# Substitutions in a nanobody against an ArsC family protein

Target, an ArsC family protein from Gammaproteobacteria: MTILYGIHNCDTVKKAKAWLDKSKVAYQFHDLRKDGINEALLAQFVAKAGWNALINKRSTTYRSLPEEIKNNLTDEVAKATVLEQPTLLKRPLLINESELHLGFKAPQYQAIFGQEGATNV

Starting nanobody, numbered sequentially along the chain: QVQLVESGGGLVQPGGSLRLSCVASGFTDSEIYDYDMGWFRQAPGKEREGLSLISGYGSGITSYSDSVKGRFTISRDNAKNTVYLQMNSLKPEDTAVYYCVAIRLRDEGDIRYWGQGTQVTVSS

A model of the two together, with the target as the first chain:
């Protein structure tokens, strides 16, 4: 099962969707704003990747955070902040066969999906 | 090349209302739905403050800062490429230059397009 998480009008998410569509990979898209993000979903991401990998420190959202939040980014603070502003997360997030992949590069996705036809089961 | 033009600012008494408009143009290979549209303000000597955003298809998904929630309403007329901010129950602390913003989301840093701003003054 393949689920792509993101925000539909984010450039990198659009590129990932275009790649998956062109490559004829079956996937479900979950829009973090329209379809939502809750504590349970976020906990799955955190369990798989950890906060350091998930937080996009290059994002406008991160740069706009108050310094006390940036300096005290505990698990509870990070959770509350991401639930309020999901643009803080690296995007897209791909769950494929219970593995989480962050961001999009065409070679990365080719490596993830390039062998599925070979297993033809 | 996205261009934003605000209007509707002015002088108003406390408790009054104003409706700001923002007309967007210059969409090349894009549509208003491809942007988070919204409003920021900046009072003299203060940092620019985000007020409200509208994004997505249809009527859109809206968000508000705590300082304006319940008093301000953002809306969008997609056929006119126009975003509105209805400001009710205005207070002297709402005095600021109000900016329309169009935000193109990018993982490596958003691109923000700003209008020139419109002055709102709330005073007796």
């Amino acid at each position: 099962m393949t689920i792509l998480y993101g925000i539909h009008n984010c450039d990198t998410v659009k590129k990932a969707k275009a790649w998956l569509d062109k490559s004829k990979v079956a996937y479900q898209f979950h829009d973090l704003r329209k379809d939502g993000i809750n504590e349970a979903l976020l906990a799955q991401f955190v369990a798989k990747a950890g906060w350091n990998a998930l937080i996009n420190k290059r994002s406008t959202t991160y740069r706009s955070l108050p310094e006390e939040i940036k300096n005290n980014l505990t698990d509870e603070v990070a959770k509350a902040t991401v639930l309020e502003q999901p643009t803080l997360l690296k995007r897209p997030l791909l769950i494929n066969e219970s593995e989480l992949h962050l961001g999009f590069k065409a070679p990365q996705y080719q490596a993830i999906f390039g062998q599925e036809g070979a297993t033809n089961v | 090349q996205v261009q934003l033009v605000e209007s509707g600012g002015g002088l108003v008494q406390p408790g009054g209302s104003l409706r700001l408009s923002c007309v967007a143009s210059g969409f090349t290979d894009s549509e208003i739905y491809d942007y988070d549209m919204g409003w920021f303000r900046q009072a003299p000597g203060k940092e620019r403050e985000g007020l409200s955003l509208i994004s997505g298809y249809g009527s859109g998904i809206t968000s508000y800062s705590d300082s304006v929630k319940g008093r301000f309403t953002i809306s969008r007329d997609n056929a006119k490429n126009t975003v509105y901010l209805q400001m009710n129950s205005l207070k002297p602390e709402d005095t600021a230059v109000y900016y329309c913003v169009a935000i193109r989301l990018r993982d490596e840093g958003d691109i923000r397009y700003w209008g020139q701003g419109t002055q709102v003054t709330v005073s007796s």

Every structure and binding outcome here is computed rather than measured.

## D34N

Bearing D34N in CDR1, the nanobody is predicted to bind less strongly than the starting design. Asparagine keeps the shape of aspartate without its charge, but neither design can be placed reliably on the target, so contacts cannot explain the result. The starting design remains the current lead.

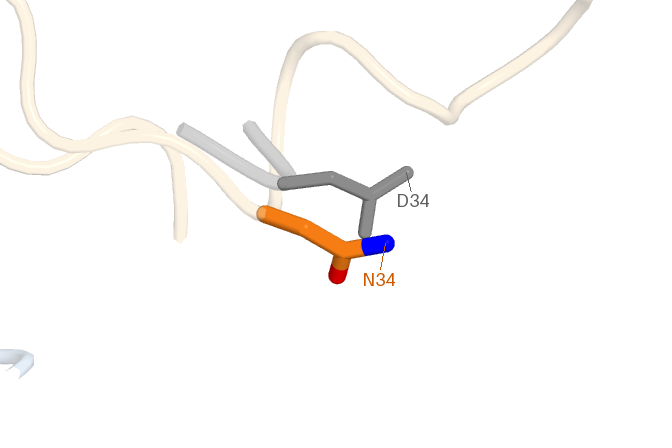
D34N, with the old side chain in gray overlaid on the new pose in orange; target residues, blue in other close-ups, are too distant to appear. In every panel, a dashed line is a polar contact in that particular model; the discussion ignores those that don't recur across predictions.

## D34F

In the prediction, D34F seems to hurt binding. An aromatic ring replaces the same CDR1 acid, and again there is no dependable binding geometry to interpret. The current lead keeps D34.

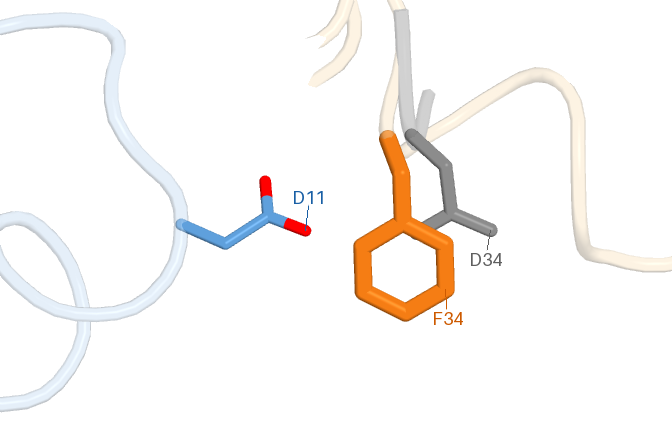
D34F near target D11, with the old binder overlaid on the new pose.

## D107G

It seems that D107G, placed in CDR3 of the current lead, favors predicted binding. The previously uncertain complex takes on a defined arrangement, with the backbone of G107 hydrogen bonding to target T12 and N56. Glycine has no side chain and tolerates unusual backbone angles, which may let the loop approach closely enough to make these bonds. This mutant becomes the current lead.

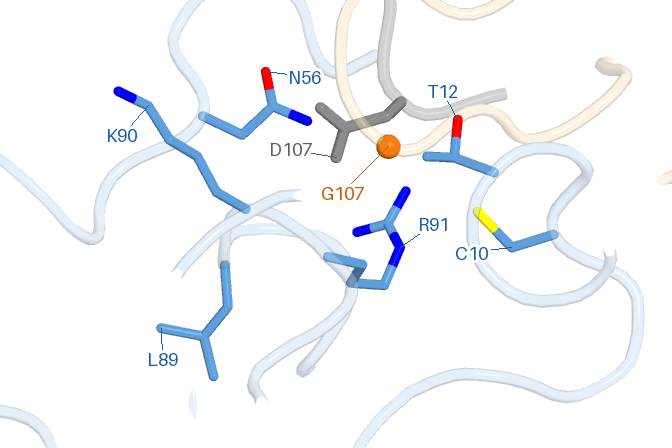
D107G among target C10, T12, N56, K90 and R91.

## R106E

Incorporating R106E is expected to reduce affinity sharply. In the current lead, this CDR3 arginine hydrogen bonds through its backbone to target R91, whereas the mutant has no reliable placement. Glutamate has the same backbone atoms, so that bond alone does not explain the loss; repulsion from nearby target D11 is one possibility. R106 stays.

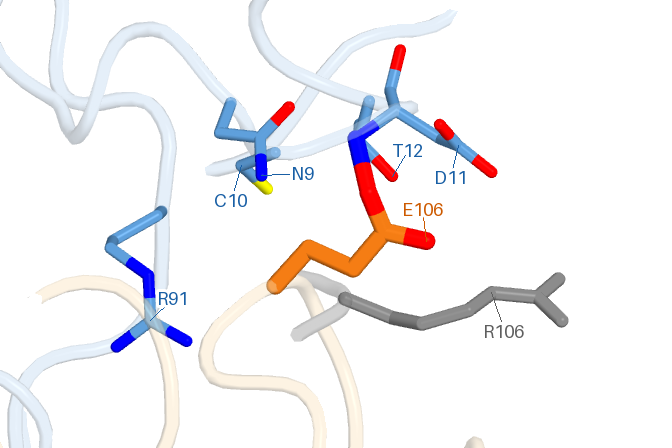
R106E near target D11, T12 and R91.

## D110A

With D110A in CDR3, the nanobody is predicted to bind far less strongly. D110 hydrogen bonds to both the backbone and the side chain of target T60. Alanine's methyl group can do neither, and the modelled complex becomes uncertain, suggesting that the aspartate anchors this stretch of the loop. It is retained.

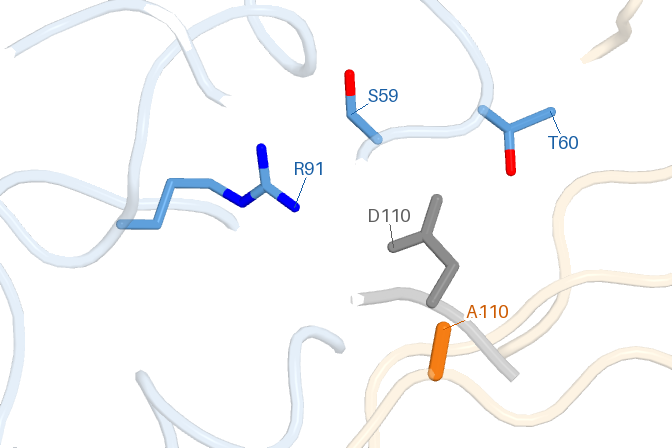
D110A overlaid on the earlier pose, beside target S59, T60 and R91.

## S55W and G107L

Together, S55W and G107L seem to hurt computed binding. In CDR2, S55 only grazes target R33, while W55 rests against it. In CDR3, L107 packs against target T12, K90 and R91 and keeps the backbone hydrogen bond to target N56, but loses the one to T12.

Elsewhere, binder I61 parts from target R33, binder L105 leaves target T87, and binder R106 loses its bond to target R91. The added bulk may displace these neighbors, though neither substitution can be blamed alone. Both are dropped.

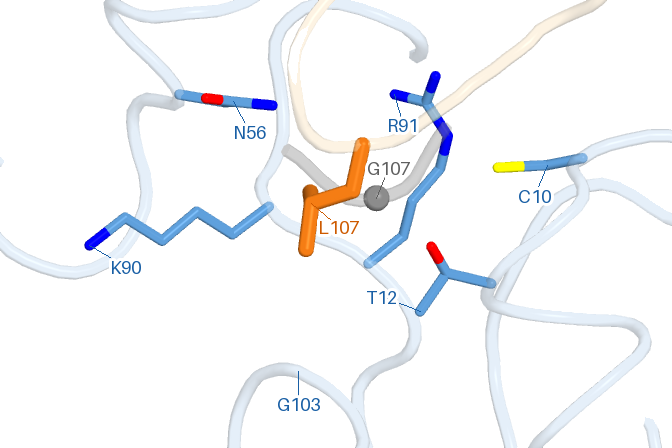
G107L among target T12, N56, K90 and R91.

## R104H and G107W

Placed in the current lead, R104H and G107W appear highly unfavorable to predicted binding. R104, in CDR3, lies against target D11 and forms a salt bridge with it, while G107 bonds to target T12 and N56. The mutant has no dependable fit. A shorter, mostly neutral histidine could break the bridge, and tryptophan could crowd the loop, but the pair does not separate these effects. Neither is kept.

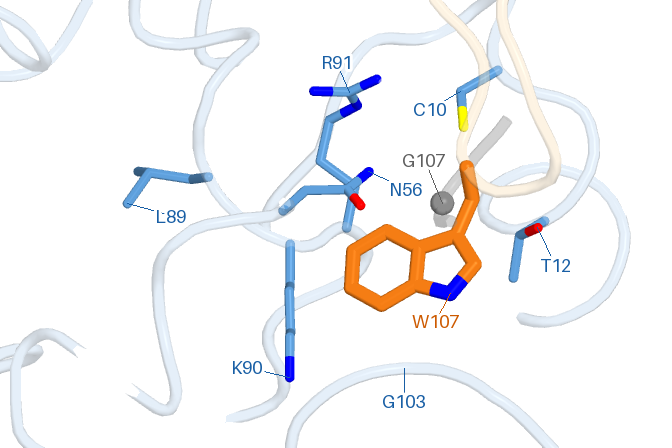
G107W among target T12, N56, L89 and R91.

## G107Q

Incorporating G107Q is predicted to lower affinity greatly. Glycine's backbone bonds to target T12 and N56 give way to an unresolved interface. Glutamine is neutral and can form hydrogen bonds itself, so the likelier problem is space or backbone shape. G107 stays.

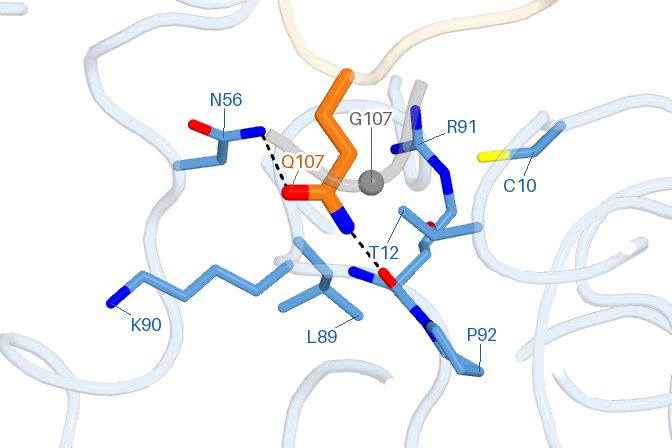
G107Q near target T12, N56, R91 and P92.

## I103P and G109N

Bearing I103P and G109N in CDR3, the nanobody is expected to bind much more weakly. I103 sits against target T60, and G109 brushes target N56 and R58; the mutant cannot be positioned with confidence. Adding proline and removing glycine both restrict the backbone, so either could distort the loop. The current lead is unchanged.

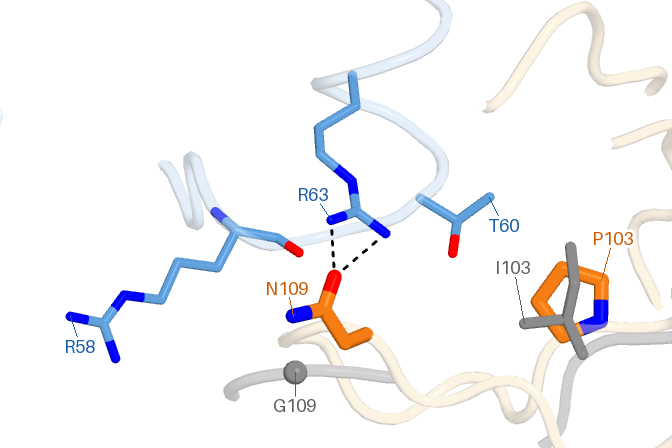
I103P and G109N beside target R58, T60 and R63.

## R104G

On its own, R104G seems to hurt predicted binding badly. It removes the side chain that packs and pairs with target D11, and no reliable complex emerges. R104 also lies near the positive charge of target K14, but its contribution apparently outweighs any repulsion there. The arginine is kept.

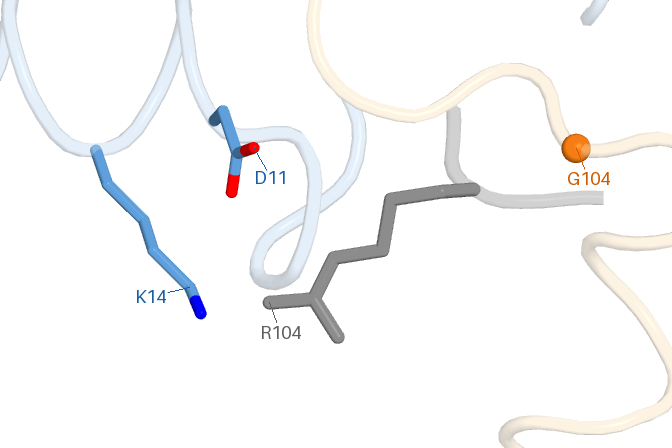
R104G beside target D11 and K14.

## G107K

It seems that G107K is strongly unfavorable to modelled binding. Where glycine bonds to target T12 and N56, lysine leaves the interface undefined. Acidic, neutral and basic side chains have each fared worse than glycine here, which points to a steric or conformational limit more than a charge preference. The current lead keeps G107.

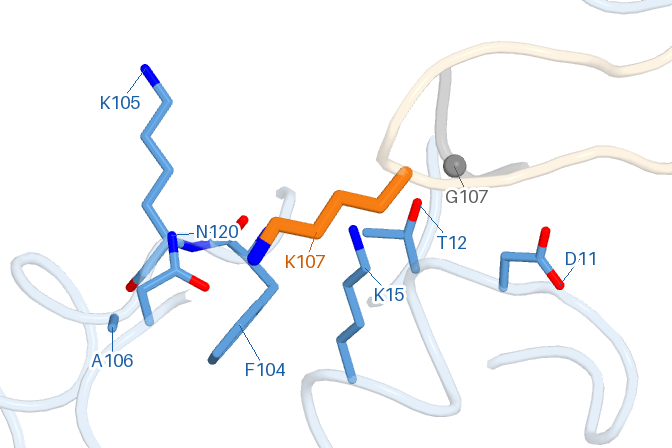
G107K overlaid on the earlier pose, near target D11, T12, K15 and F104.

## R104G and G109S

Combining R104G with G109S is expected to cut affinity steeply. The salt bridge from R104 to target D11 is no longer possible, and with the placement uncertain, the light contacts of position 109 with target N56 and R58 cannot be followed. R104G alone already causes a large predicted loss, so this shows only that serine does not rescue it. Both are discarded.

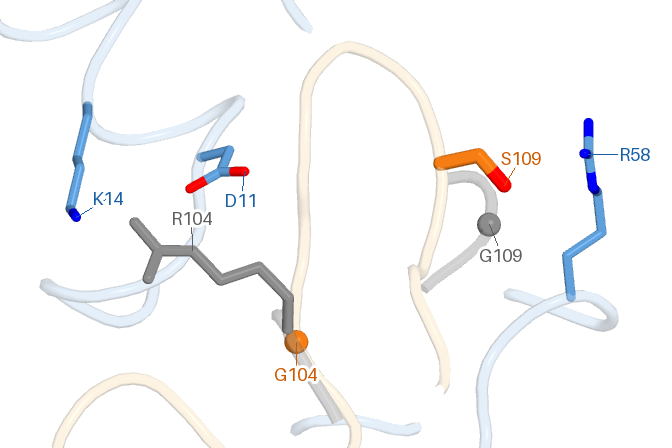
R104G and G109S overlaid on the earlier pose, near target D11, K14 and R58.

## L105I

With L105I in CDR3, the nanobody is predicted to bind far less strongly. L105 nestles against target C10 and T87 and shares a backbone-to-backbone hydrogen bond with target D11, while the mutant has no settled position. Isoleucine is the same size but branches closer to the backbone, which could disturb both the packing and the bond. L105 stays.

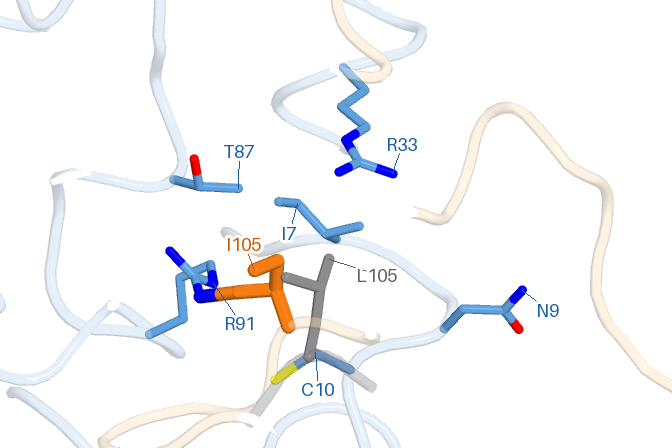
L105I among target N9, C10, T87 and R91.

## G58D

In the prediction, G58D seems to help binding. Neither residue at this CDR2 position makes a consistent target contact, but binder Y57 gains packing against target N9, and binder S63 against target E84. The benefit may be indirect, through a change in loop shape or a longer-range attraction to basic target residues. This mutant becomes the current lead.

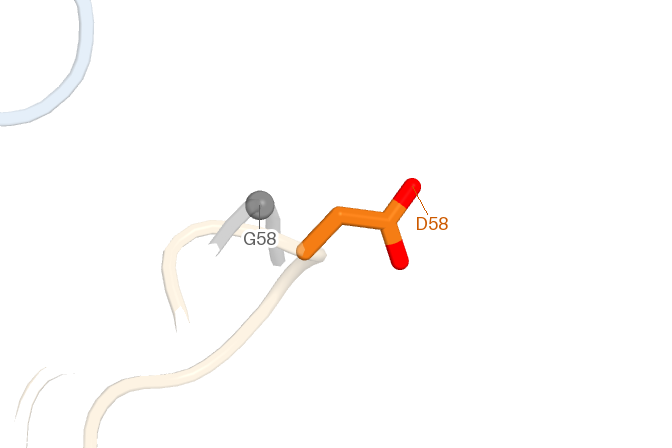
G58D, with no target residue close enough to be drawn.

## D34K and Y57D

Placed together in the current lead, D34K and Y57D appear favorable to predicted binding. In CDR1, the backbone hydrogen bond from D34 to target N9 gives way to a glancing contact from binder K34. In CDR2, Y57 packs against target H8 and N9, whereas D57 keeps the H8 contact and adds a salt bridge to target R33. That charge pair plausibly explains the gain, although neither substitution is tested alone. Both are carried forward.

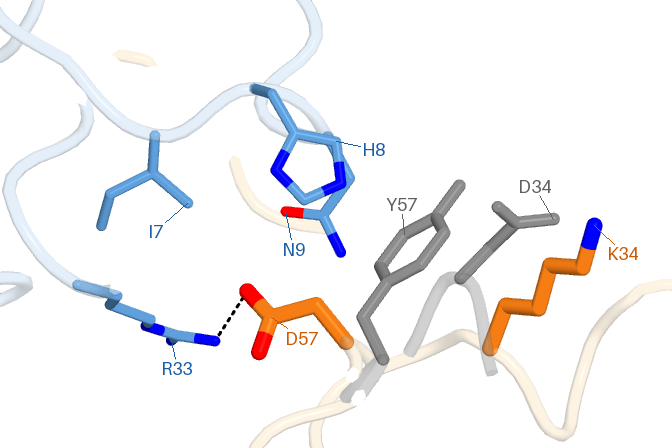
D34K and Y57D near target I7, H8, N9 and R33.

## The resulting design

The best design in the series carries D34K, Y57D, G58D and D107G. It is predicted to bind far better than the starting nanobody, with a confidently modelled interface.

Its sequence: QVQLVESGGGLVQPGGSLRLSCVASGFTDSEIYKYDMGWFRQAPGKEREGLSLISGDDSGITSYSDSVKGRFTISRDNAKNTVYLQMNSLKPEDTAVYYCVAIRLRGEGDIRYWGQGTQVTVSS

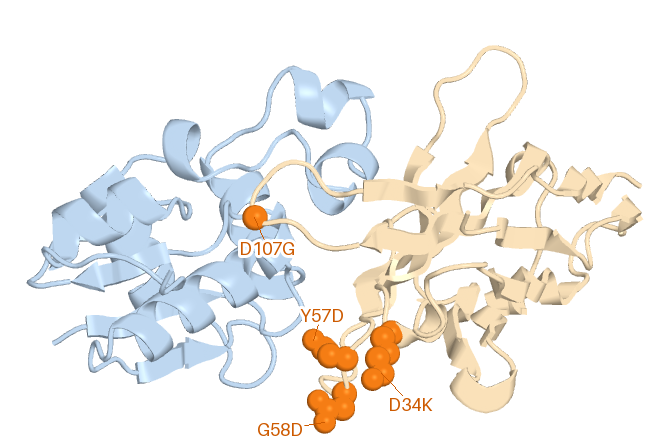
The whole complex, with the target in pale blue, the nanobody in pale orange and the side chains that differ from the start as orange spheres.

## What this target wants from a binder

The predictions favor a CDR3 that brings its backbone close to the target. Glycine suits binder position 107, where it hydrogen bonds to target T12, N56 and R91. Just before it, the preferred residues are arginine at 104 to pair with target D11, leucine at 105 to fit against target C10 and T87, and arginine at 106 to contact target D11 and R91. Aspartate at 110 supplies hydrogen bonds to target T60, which binder I103, R112 and framework F40 also touch, though their separate contributions are untested.

In CDR2, the predictions favor acidic side chains facing a basic patch. In the final model, binder D57 joins D36 of CDR1 in pairing with target R33, and binder D58 forms a salt bridge with target K34.

They argue against adding a side chain at binder position 107, removing the arginine at 104, swapping in isoleucine at 105, reversing the charge at 106 or stripping the carboxylate from 110. Extra bulk is also disfavored where its new packing comes at the cost of existing contacts.